The target is a type II toxin-antitoxin system mRNA interferase toxin of the RelE/StbE family, from the Patescibacteria group.

Target sequence: MHLRTLTVRLKMSSIKSKRIEFTNLFNKQRDSAPLDVKIAFRDALELFLEHPTHAALRNHTLAGKYAGVHSIDVTADWRALYRKESEQIIFVALGTHAELYG

Starting nanobody, numbered sequentially along the chain: QVQLVESGGALVQPGGSLRLSCAASGFTVRTSIMRWYRQAPGKEREWVAGMYPHLNVTSYEDSVKGRFTISRDDARNTVYLQMNSLKPEDTAVYYCNVNLGGNYWGQGTQVTVSS

A model of the two together, with the target as the first chain:
Amino acid sequence: MHLRTLTVRLKMSSIKSKRIEFTNLFNKQRDSAPLDVKIAFRDALELFLEHPTHAALRNHTLAGKYAGVHSIDVTADWRALYRKESEQIIFVALGTHAELYG
Amino acid sequence: QVQLVESGGALVQPGGSLRLSCAASGFTVRTSIMRWYRQAPGKEREWVAGMYPHLNVTSYEDSVKGRFTISRDDARNTVYLQMNSLKPEDTAVYYCNVNLGGNYWGQGTQVTVSS
């Protein structure tokens, strides 16, 4: 059985071979975030690099205005948003659920 | 200075168990991202398990999940890898790793699973 007959599923293990980039907006949001959120993002990013599908990250694709963007959990309320490209992972926003989706 | 020393590697039969130790100095394991990697002959070093203390998370590569457990002893500043139900495919040199703005590695300990 192949679940790929009409859709090519990207393997999460290929994240190891991609560059990690941060937008200027992401960097500003990280710089202004509370210290505990900055440290939590360090851990979330490091977990993401080795096990992007780990349940704690709740890694998933967004819909609507964020179509094509992925979300990972940083804390109970904070999220990091990224785009996945052929040669890079680009973090595009960091914020609370309300700031990002509200 | 940062130093990691692995120990506990041995020759063991399939189905057996081993506990690897990583004695750390120059930093505190309790607050650090600690990982185990392994390297089999002719293969690239691959991640096995990790501890992510601020998230309070442990994580495992799929082929070892349920068989291997990463843990730490804060008083001894030591990280462990408990390996159960060992298979010939687990044969490798096992490395302890810490990320402190850069990666630091121990010298490795050899695990051989063979009948």
């Amino acid at each position: 059985m192949h679940l790929r007959t009409l859709t090519v599923r990207l393997k999460m293990s290929s994240i190891k071979s991609k560059r990690i980039e941060f937008t200027n907006l992401f960097n500003k949001q990280r710089d202004s975030a509370p210290l505990d959120v900055k440290i939590a993002f360090r851990d979330a990013l490091e977990l993401f690099l080795e096990h992007p599908t780990h349940a704690a990250l709740r890694n998933h694709t967004l819909a609507g205005k964020y179509a094509g963007v992925h979300s990972i959990d940083v804390t109970a309320d904070w999220r990091a948003l990224y785009r996945k490209e052929s040669e890079q992972i680009i973090f595009v926003a960091l914020g609370t659920h309300a700031e990002l989706y509200g | 200075q940062v130093q990691l020393v692995e120990s506990g590697g041995a020759l063991v039969q399939p189905g057996g168990s081993l506990r690897l130790s990583c004695a750390a100095s120059g930093f505190t394991v309790r607050t650090s991202i600690m990982r185990w990697y392994r390297q089999a002959p002719g293969k690239e070093r691959e991640w096995v398990a990790g501890m992510y203390p601020h998230l309070n998370v442990t994580s495992y590569e799929d082929s070892v999940k349920g068989r291997f457990t990463i843990s730490r002893d804060d008083a001894r500043n030591t990280v462990y890898l408990q390996m159960n139900s060992l298979k010939p495919e687990d044969t490798a040199v096992y490395y302890c790793n810490v990320n402190l703005g850069g990666n630091y590695w121990g010298q490795g300990t050899q695990v051989t699973v063979s009948s």

Structures and effects on binding all come from computation, and none has been measured.

## Step 1: V57→T

The CDR2 swap V57→T leaves predicted binding about the same. Valine rests against target L47 and H54, whereas threonine touches target H54 and A56, and binder W47 loses contact with target H51. The position appears to tolerate a polar side chain of similar shape. The starting design remains the reference against which swaps are compared.

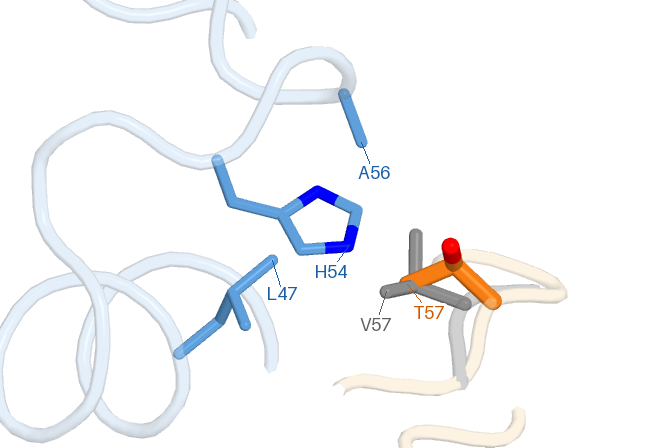
V57→T near target L47, H54 and A56, with the old binder laid onto the new pose, the old side chain gray, the new one orange and target residues blue. In every panel, a dashed line is a polar contact in that particular model; the text counts only contacts that most of the models share.

## Step 2: L55→F

L55→F, also in CDR2, is predicted to weaken binding greatly. Leucine lies against D43, A44 and L47 on a target helix, and its backbone hydrogen-bonds to D43. The phenylalanine variant cannot be placed reliably, so its contacts are unknown. A rigid ring may fit this spot poorly, and leucine stays.

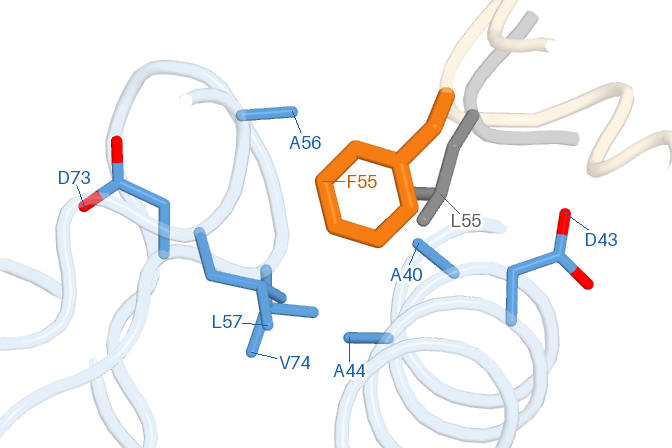
L55→F with target A40, D43, A44, A56, L57, D73 and V74.

## Step 3: L55→R

With L55→R, predicted binding is much weaker, and the swap is dropped. The model again finds no dependable arrangement of the complex. Arginine could in principle pair with target D43, but it also brings a long, charged side chain to the nonpolar surface of A44 and L47 that leucine covers.

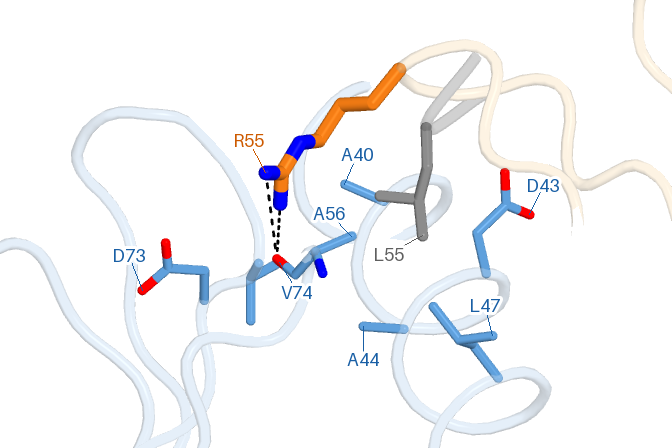
L55→R with target A40, D43, A44, L47, A56, D73 and V74.

## Step 4: L55→V

L55→V gives a far poorer predicted binder and is not kept. Its placement is too uncertain to read contacts from. Valine is nonpolar like leucine but is shorter and branches next to the backbone, which suggests that reaching target A44 and L47 takes the right shape as well as hydrophobicity.

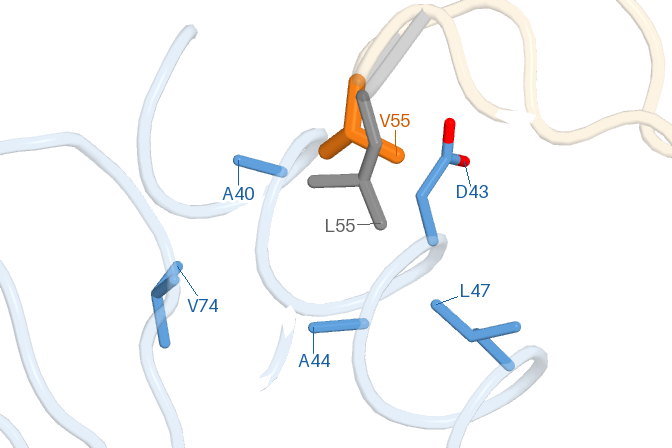
L55→V laid onto the earlier design's pose, with target A40, D43, A44, L47 and V74.

## Step 5: H54→I

Swapping H54→I in the binder's CDR2 makes little difference to predicted binding. Isoleucine keeps histidine's contacts with target I39, A40 and D43, along with the hydrogen bond from the binder backbone to D43. It cannot reproduce histidine's bond to the backbone of target D36, which therefore seems dispensable. The reference is unchanged.

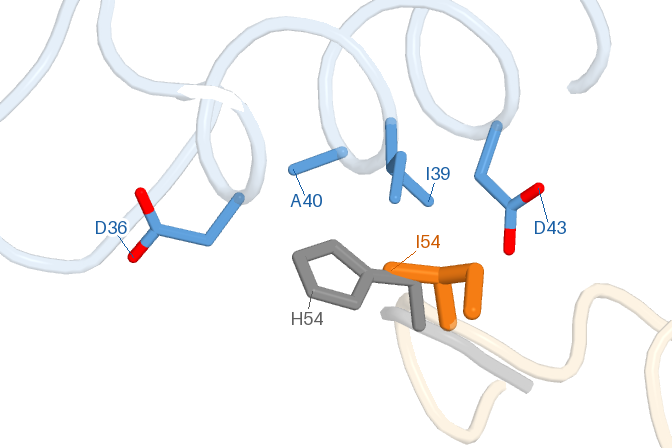
Binder H54→I with target D36, I39, A40 and D43.

## Step 6: I33→M

In CDR1, I33→M is expected to hurt binding. Both side chains touch target R42, D43 and E46, but the surrounding bonds shift. Binder R35 gains a salt bridge to target E50, and binder H54 gains a hydrogen bond to D43. Hydrogen bonds are lost between binder R35 and the target E46 backbone, the binder L55 backbone and target D43, and the binder T58 backbone and target H54. The longer methionine may unsettle its neighbors, and isoleucine is retained.

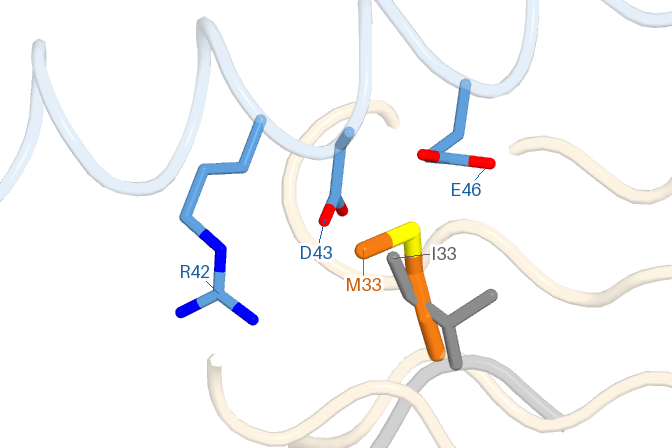
I33→M with target R42, D43 and E46.

## Step 7: H54→A

H54→A in the binder is predicted to strengthen binding greatly, and the variant becomes the reference. Alanine still touches target I39 and D43 and keeps the backbone hydrogen bond to D43, but gives up the interactions with D36 and A40. Hydrogen bonds from the binder L55 backbone to target D43 and from binder N99 to target E46 also disappear.

These losses do not explain the gain. Since the bulkier isoleucine only matches histidine, one inference is that a small side chain lets CDR2 sit more comfortably against the helix.

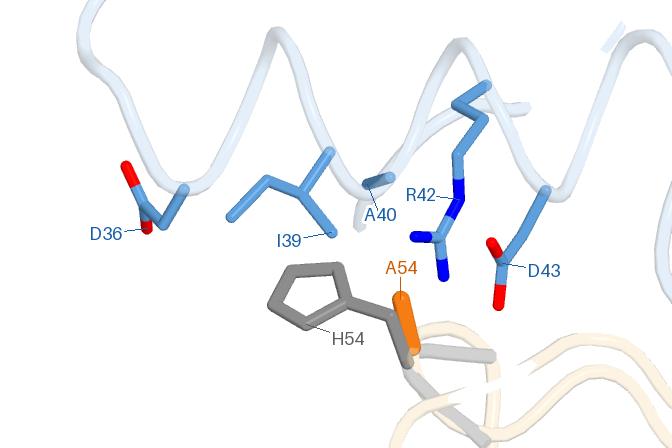
Binder H54→A with target D36, I39, A40, R42 and D43.

## Step 8: Y52→I

Predicted binding is far weaker after the CDR2 swap Y52→I, which is discarded. Tyrosine spans target D43, E46 and L47, on adjacent turns of the helix. The isoleucine variant yields no trustworthy model of the complex, perhaps because a compact, branched side chain cannot cover the same surface as a flat ring.

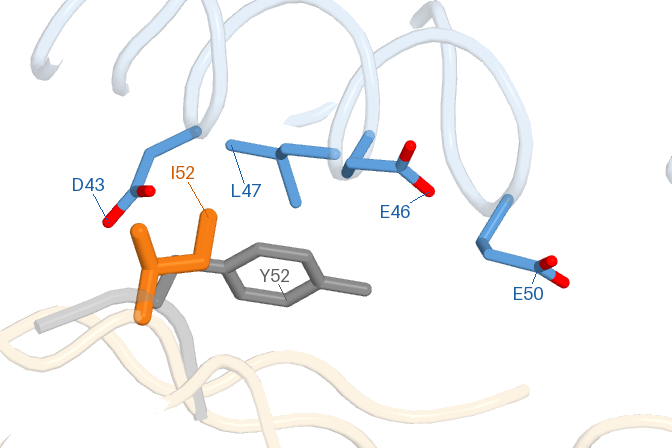
Y52→I laid onto the earlier design's pose, with target D43, E46, L47 and E50.

## Step 9: L55→W

L55→W is expected to hurt binding severely. In the current reference, leucine touches target A40, D43, A44 and L47. Tryptophan keeps these contacts, extends to target A56, L57, D73 and V74, and hydrogen-bonds to the backbones of A40 and V74. The wider footprint does not account for the outcome, though accommodating so large a ring may carry a cost. Leucine remains.

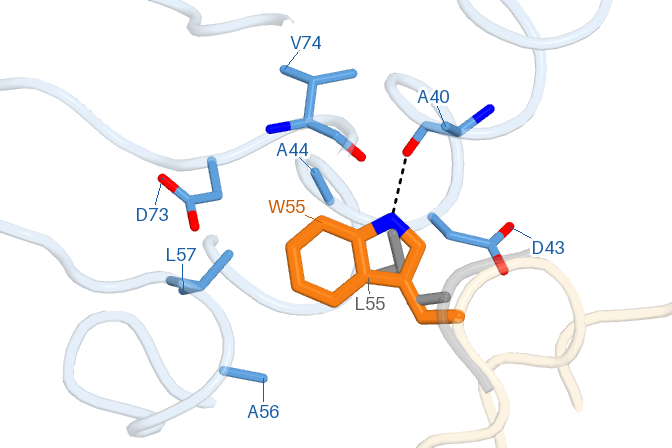
L55→W with target A40, D43, A44, A56, L57, D73 and V74.

## Step 10: R35→K

The CDR1 swap R35→K makes a better predicted binder and is carried forward in the new reference. Arginine forms a salt bridge with target E46 but only rests against E50. Lysine forms salt bridges with both, and binder N99 regains its hydrogen bond to E46. The glutamates lie one helical turn apart, and lysine's compact charged tip may fit between them more easily than arginine's broad guanidinium group.

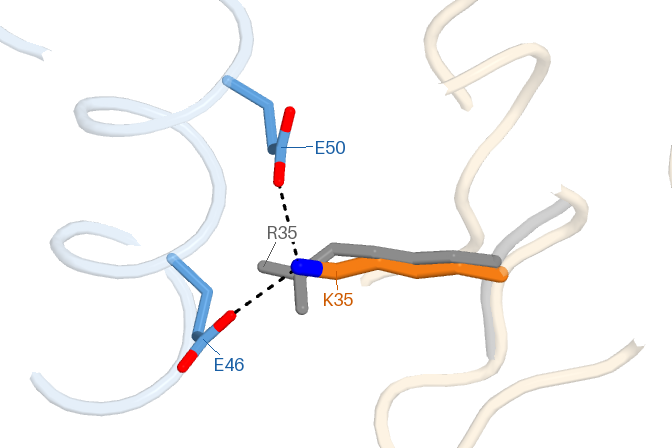
R35→K with target E46 and E50.

## Step 11: I33→Y

I33→Y is predicted to weaken binding sharply and is set aside. Isoleucine sits against target R42, D43 and E46, while the tyrosine variant has no reliably modelled position on the target. Taken with the methionine result, this suggests little room for a longer side chain at this part of the helix.

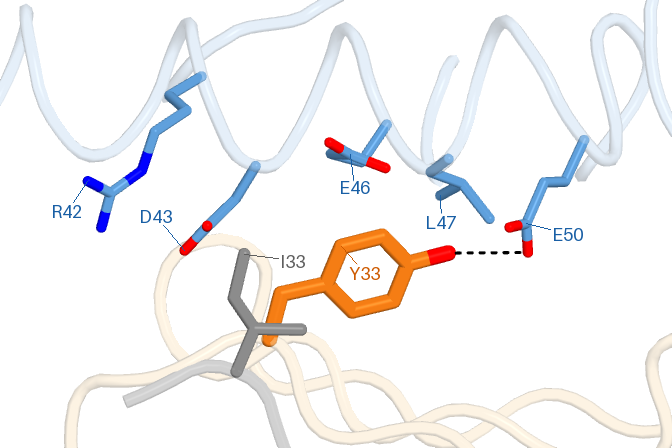
I33→Y with target R42, D43, E46, L47 and E50.

## Step 12: I33→V

With I33→V, predicted binding is stronger, and this design becomes the reference. Valine, one carbon smaller, keeps contact with target D43 and E46 but no longer reaches R42. Binder K35 gains a hydrogen bond to the E46 backbone, and both K35 and the framework residue Y37 now nestle against target E50. The binder T58 backbone loses its bond to target H54. Trimming position 33 plausibly lets its neighbors settle closer to the glutamates.

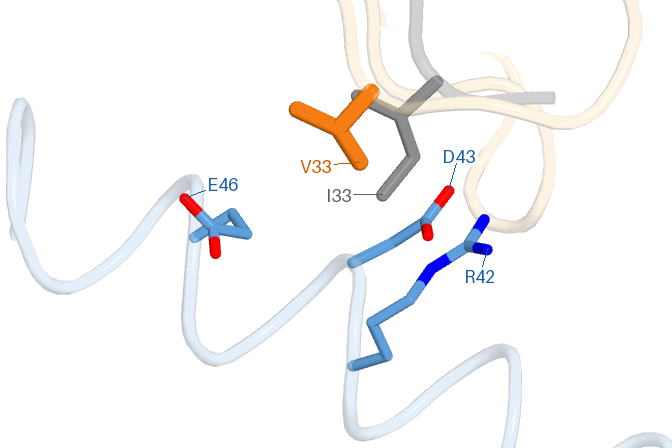
I33→V with target R42, D43 and E46.

## Step 13: L55→Y

The L55→Y variant is a much poorer predicted binder and is not adopted. Tyrosine keeps leucine's contacts with target A44 and L47 but leaves D43. It reaches target A56, L57, D73 and V74 and hydrogen-bonds to the D73 backbone. As with tryptophan, the added contacts apparently fail to make up for leucine's fit against the helix.

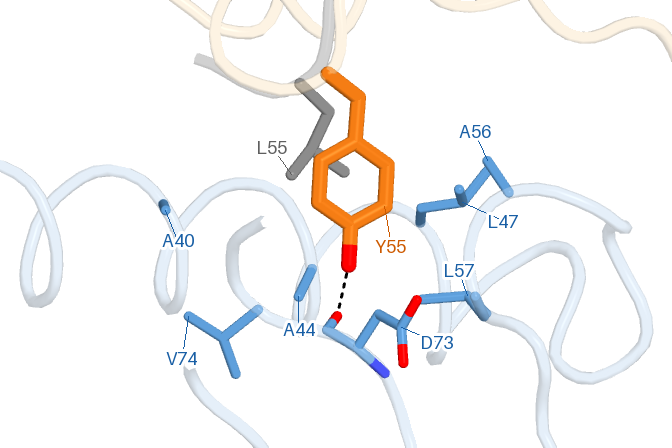
L55→Y with target A40, A44, L47, A56, L57, D73 and V74.

## Step 14: L55→F

L55→F, now in a binder carrying V33, K35 and A54, is again expected to hurt binding greatly. This time the complex can be modelled: the ring touches target A44, L47, A56, L57 and V74, but not D43. Phenylalanine lacks tyrosine's hydroxyl and also fares badly, so that polar group is unlikely to be the main problem. The reference keeps leucine.

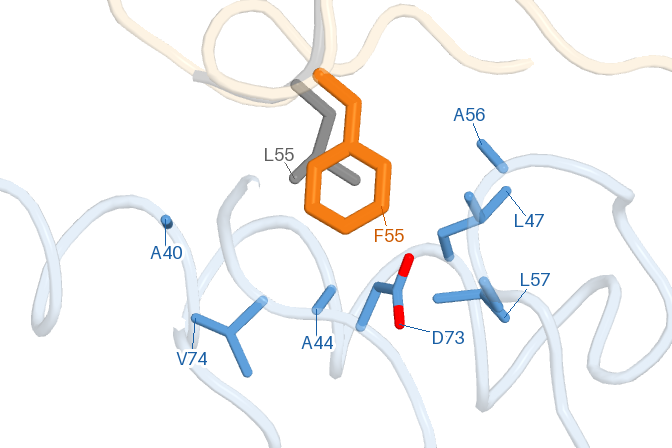
L55→F with target A40, A44, L47, A56, L57, D73 and V74.

## Step 15: L55→H

Predicted binding is much weaker with L55→H, and the swap is rejected. Histidine touches target D43 and A44 and hydrogen-bonds to the V74 backbone, but loses L47. Binder Y52 comes away from target D43 and binder A54 from target I39, while binder N99 gains contact with E46. With smaller, aromatic and charged replacements all faring poorly, leucine's particular shape and nonpolar character seem to matter together.

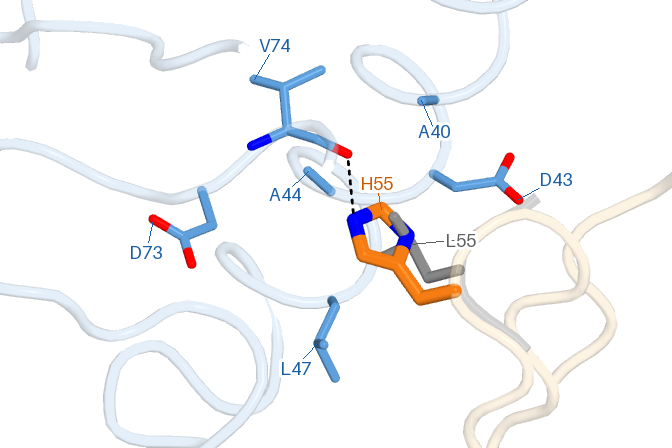
L55→H with target A40, D43, A44, L47, D73 and V74.

## Step 16: Y52→T

Y52→T is predicted to weaken binding substantially, so tyrosine stays. No credible placement emerges to compare with tyrosine's contacts at target D43, E46 and L47. Threonine offers a hydroxyl and isoleucine a nonpolar surface, yet neither substitutes, which points to the size or flatness of the ring as the useful feature.

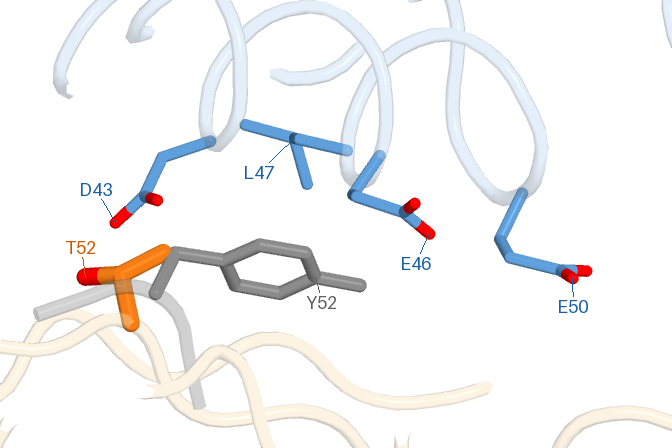
Y52→T laid onto the earlier design's pose, with target D43, E46, L47 and E50.

## Step 17: N99→S

The CDR3 swap N99→S has little effect on predicted binding. Serine hydrogen-bonds to target E46 as asparagine does, so either small polar donor appears adequate beside this carboxylate. The reference retains asparagine.

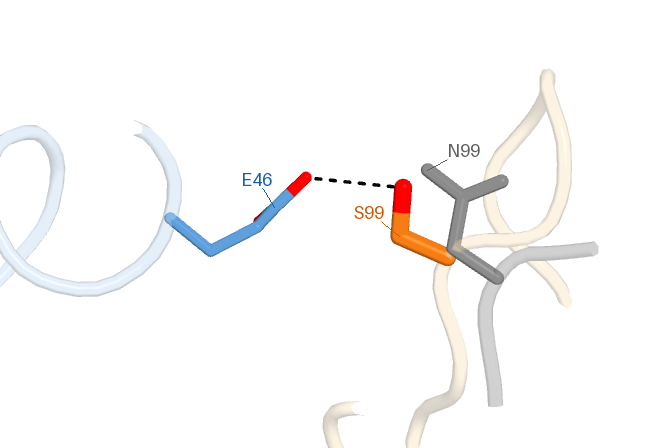
N99→S with target E46.

## Step 18: V33→M

V33→M produces a far poorer predicted binder and is not carried forward. Methionine adds target R42 to valine's contacts with D43 and E46, and the binder T58 backbone regains its bond to target H54. However, the binder T31 backbone loses a hydrogen bond to R42. Binder K35 also loses its bond to the E46 backbone and its close packing with E50. This largely reverses the changes seen with valine, consistent with a long side chain holding CDR1 away from the helix.

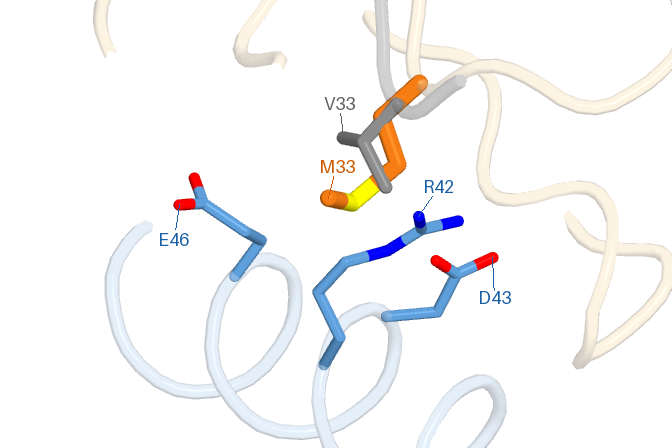
V33→M with target R42, D43 and E46.

## Step 19: T31→G

Predicted binding is essentially unchanged by T31→G in CDR1. The hydrogen bond to target R42 comes from the binder backbone, so glycine preserves it, and the threonine side chain seems to contribute little. The reference is left as it is.

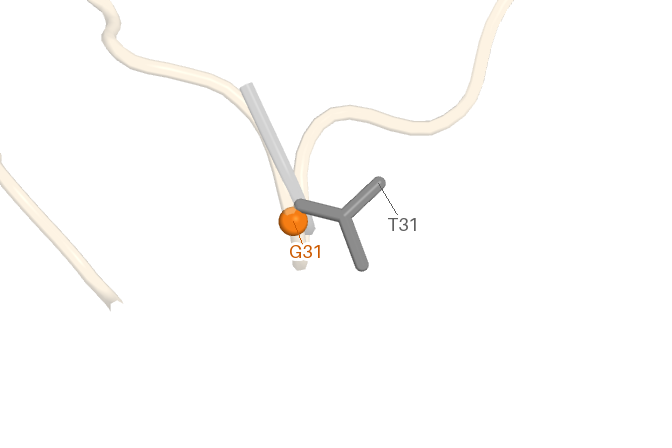
Close-up of T31→G, with no target residue near enough to be drawn.

## The resulting design

The best design is the reference from step 12, carrying I33→V/R35→K/H54→A. Its interface is modelled with confidence, and its predicted binding is far stronger than that of the starting nanobody.

Final sequence: QVQLVESGGALVQPGGSLRLSCAASGFTVRTSVMKWYRQAPGKEREWVAGMYPALNVTSYEDSVKGRFTISRDDARNTVYLQMNSLKPEDTAVYYCNVNLGGNYWGQGTQVTVSS

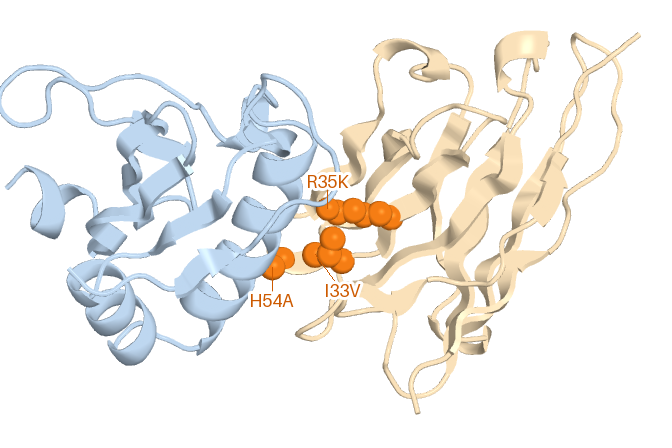
The whole final complex, with the target pale blue, the binder pale orange and the side chains that differ from the start shown as orange spheres.

The predictions favor a binder that fits closely along the target helix from I39 to E50. In CDR2, they favor tyrosine at binder position 52, spanning target D43, E46 and L47, and leucine at 55, against D43, A44 and L47. Every replacement tried at either position is predicted to weaken binding greatly, even those that add contacts.

Small side chains do best at binder positions 54 and 33: alanine beside target I39 and D43, and valine beside D43 and E46. At 35, lysine is preferred to arginine and pairs with both target E46 and E50. Binder N99 supplies a hydrogen bond to E46, which serine can also provide. Binder Y37, W47 and S59 complete the interface at target E50 and H51, although they were not varied. Positions 31 and 57 tolerate the glycine and threonine tried there.

The changes to avoid are long or aromatic side chains at 33, small branched ones at 52, and rings, arginine or valine at 55. On this target, the predictions reward a close fit to the helix and well-placed charge more than a wider contact surface.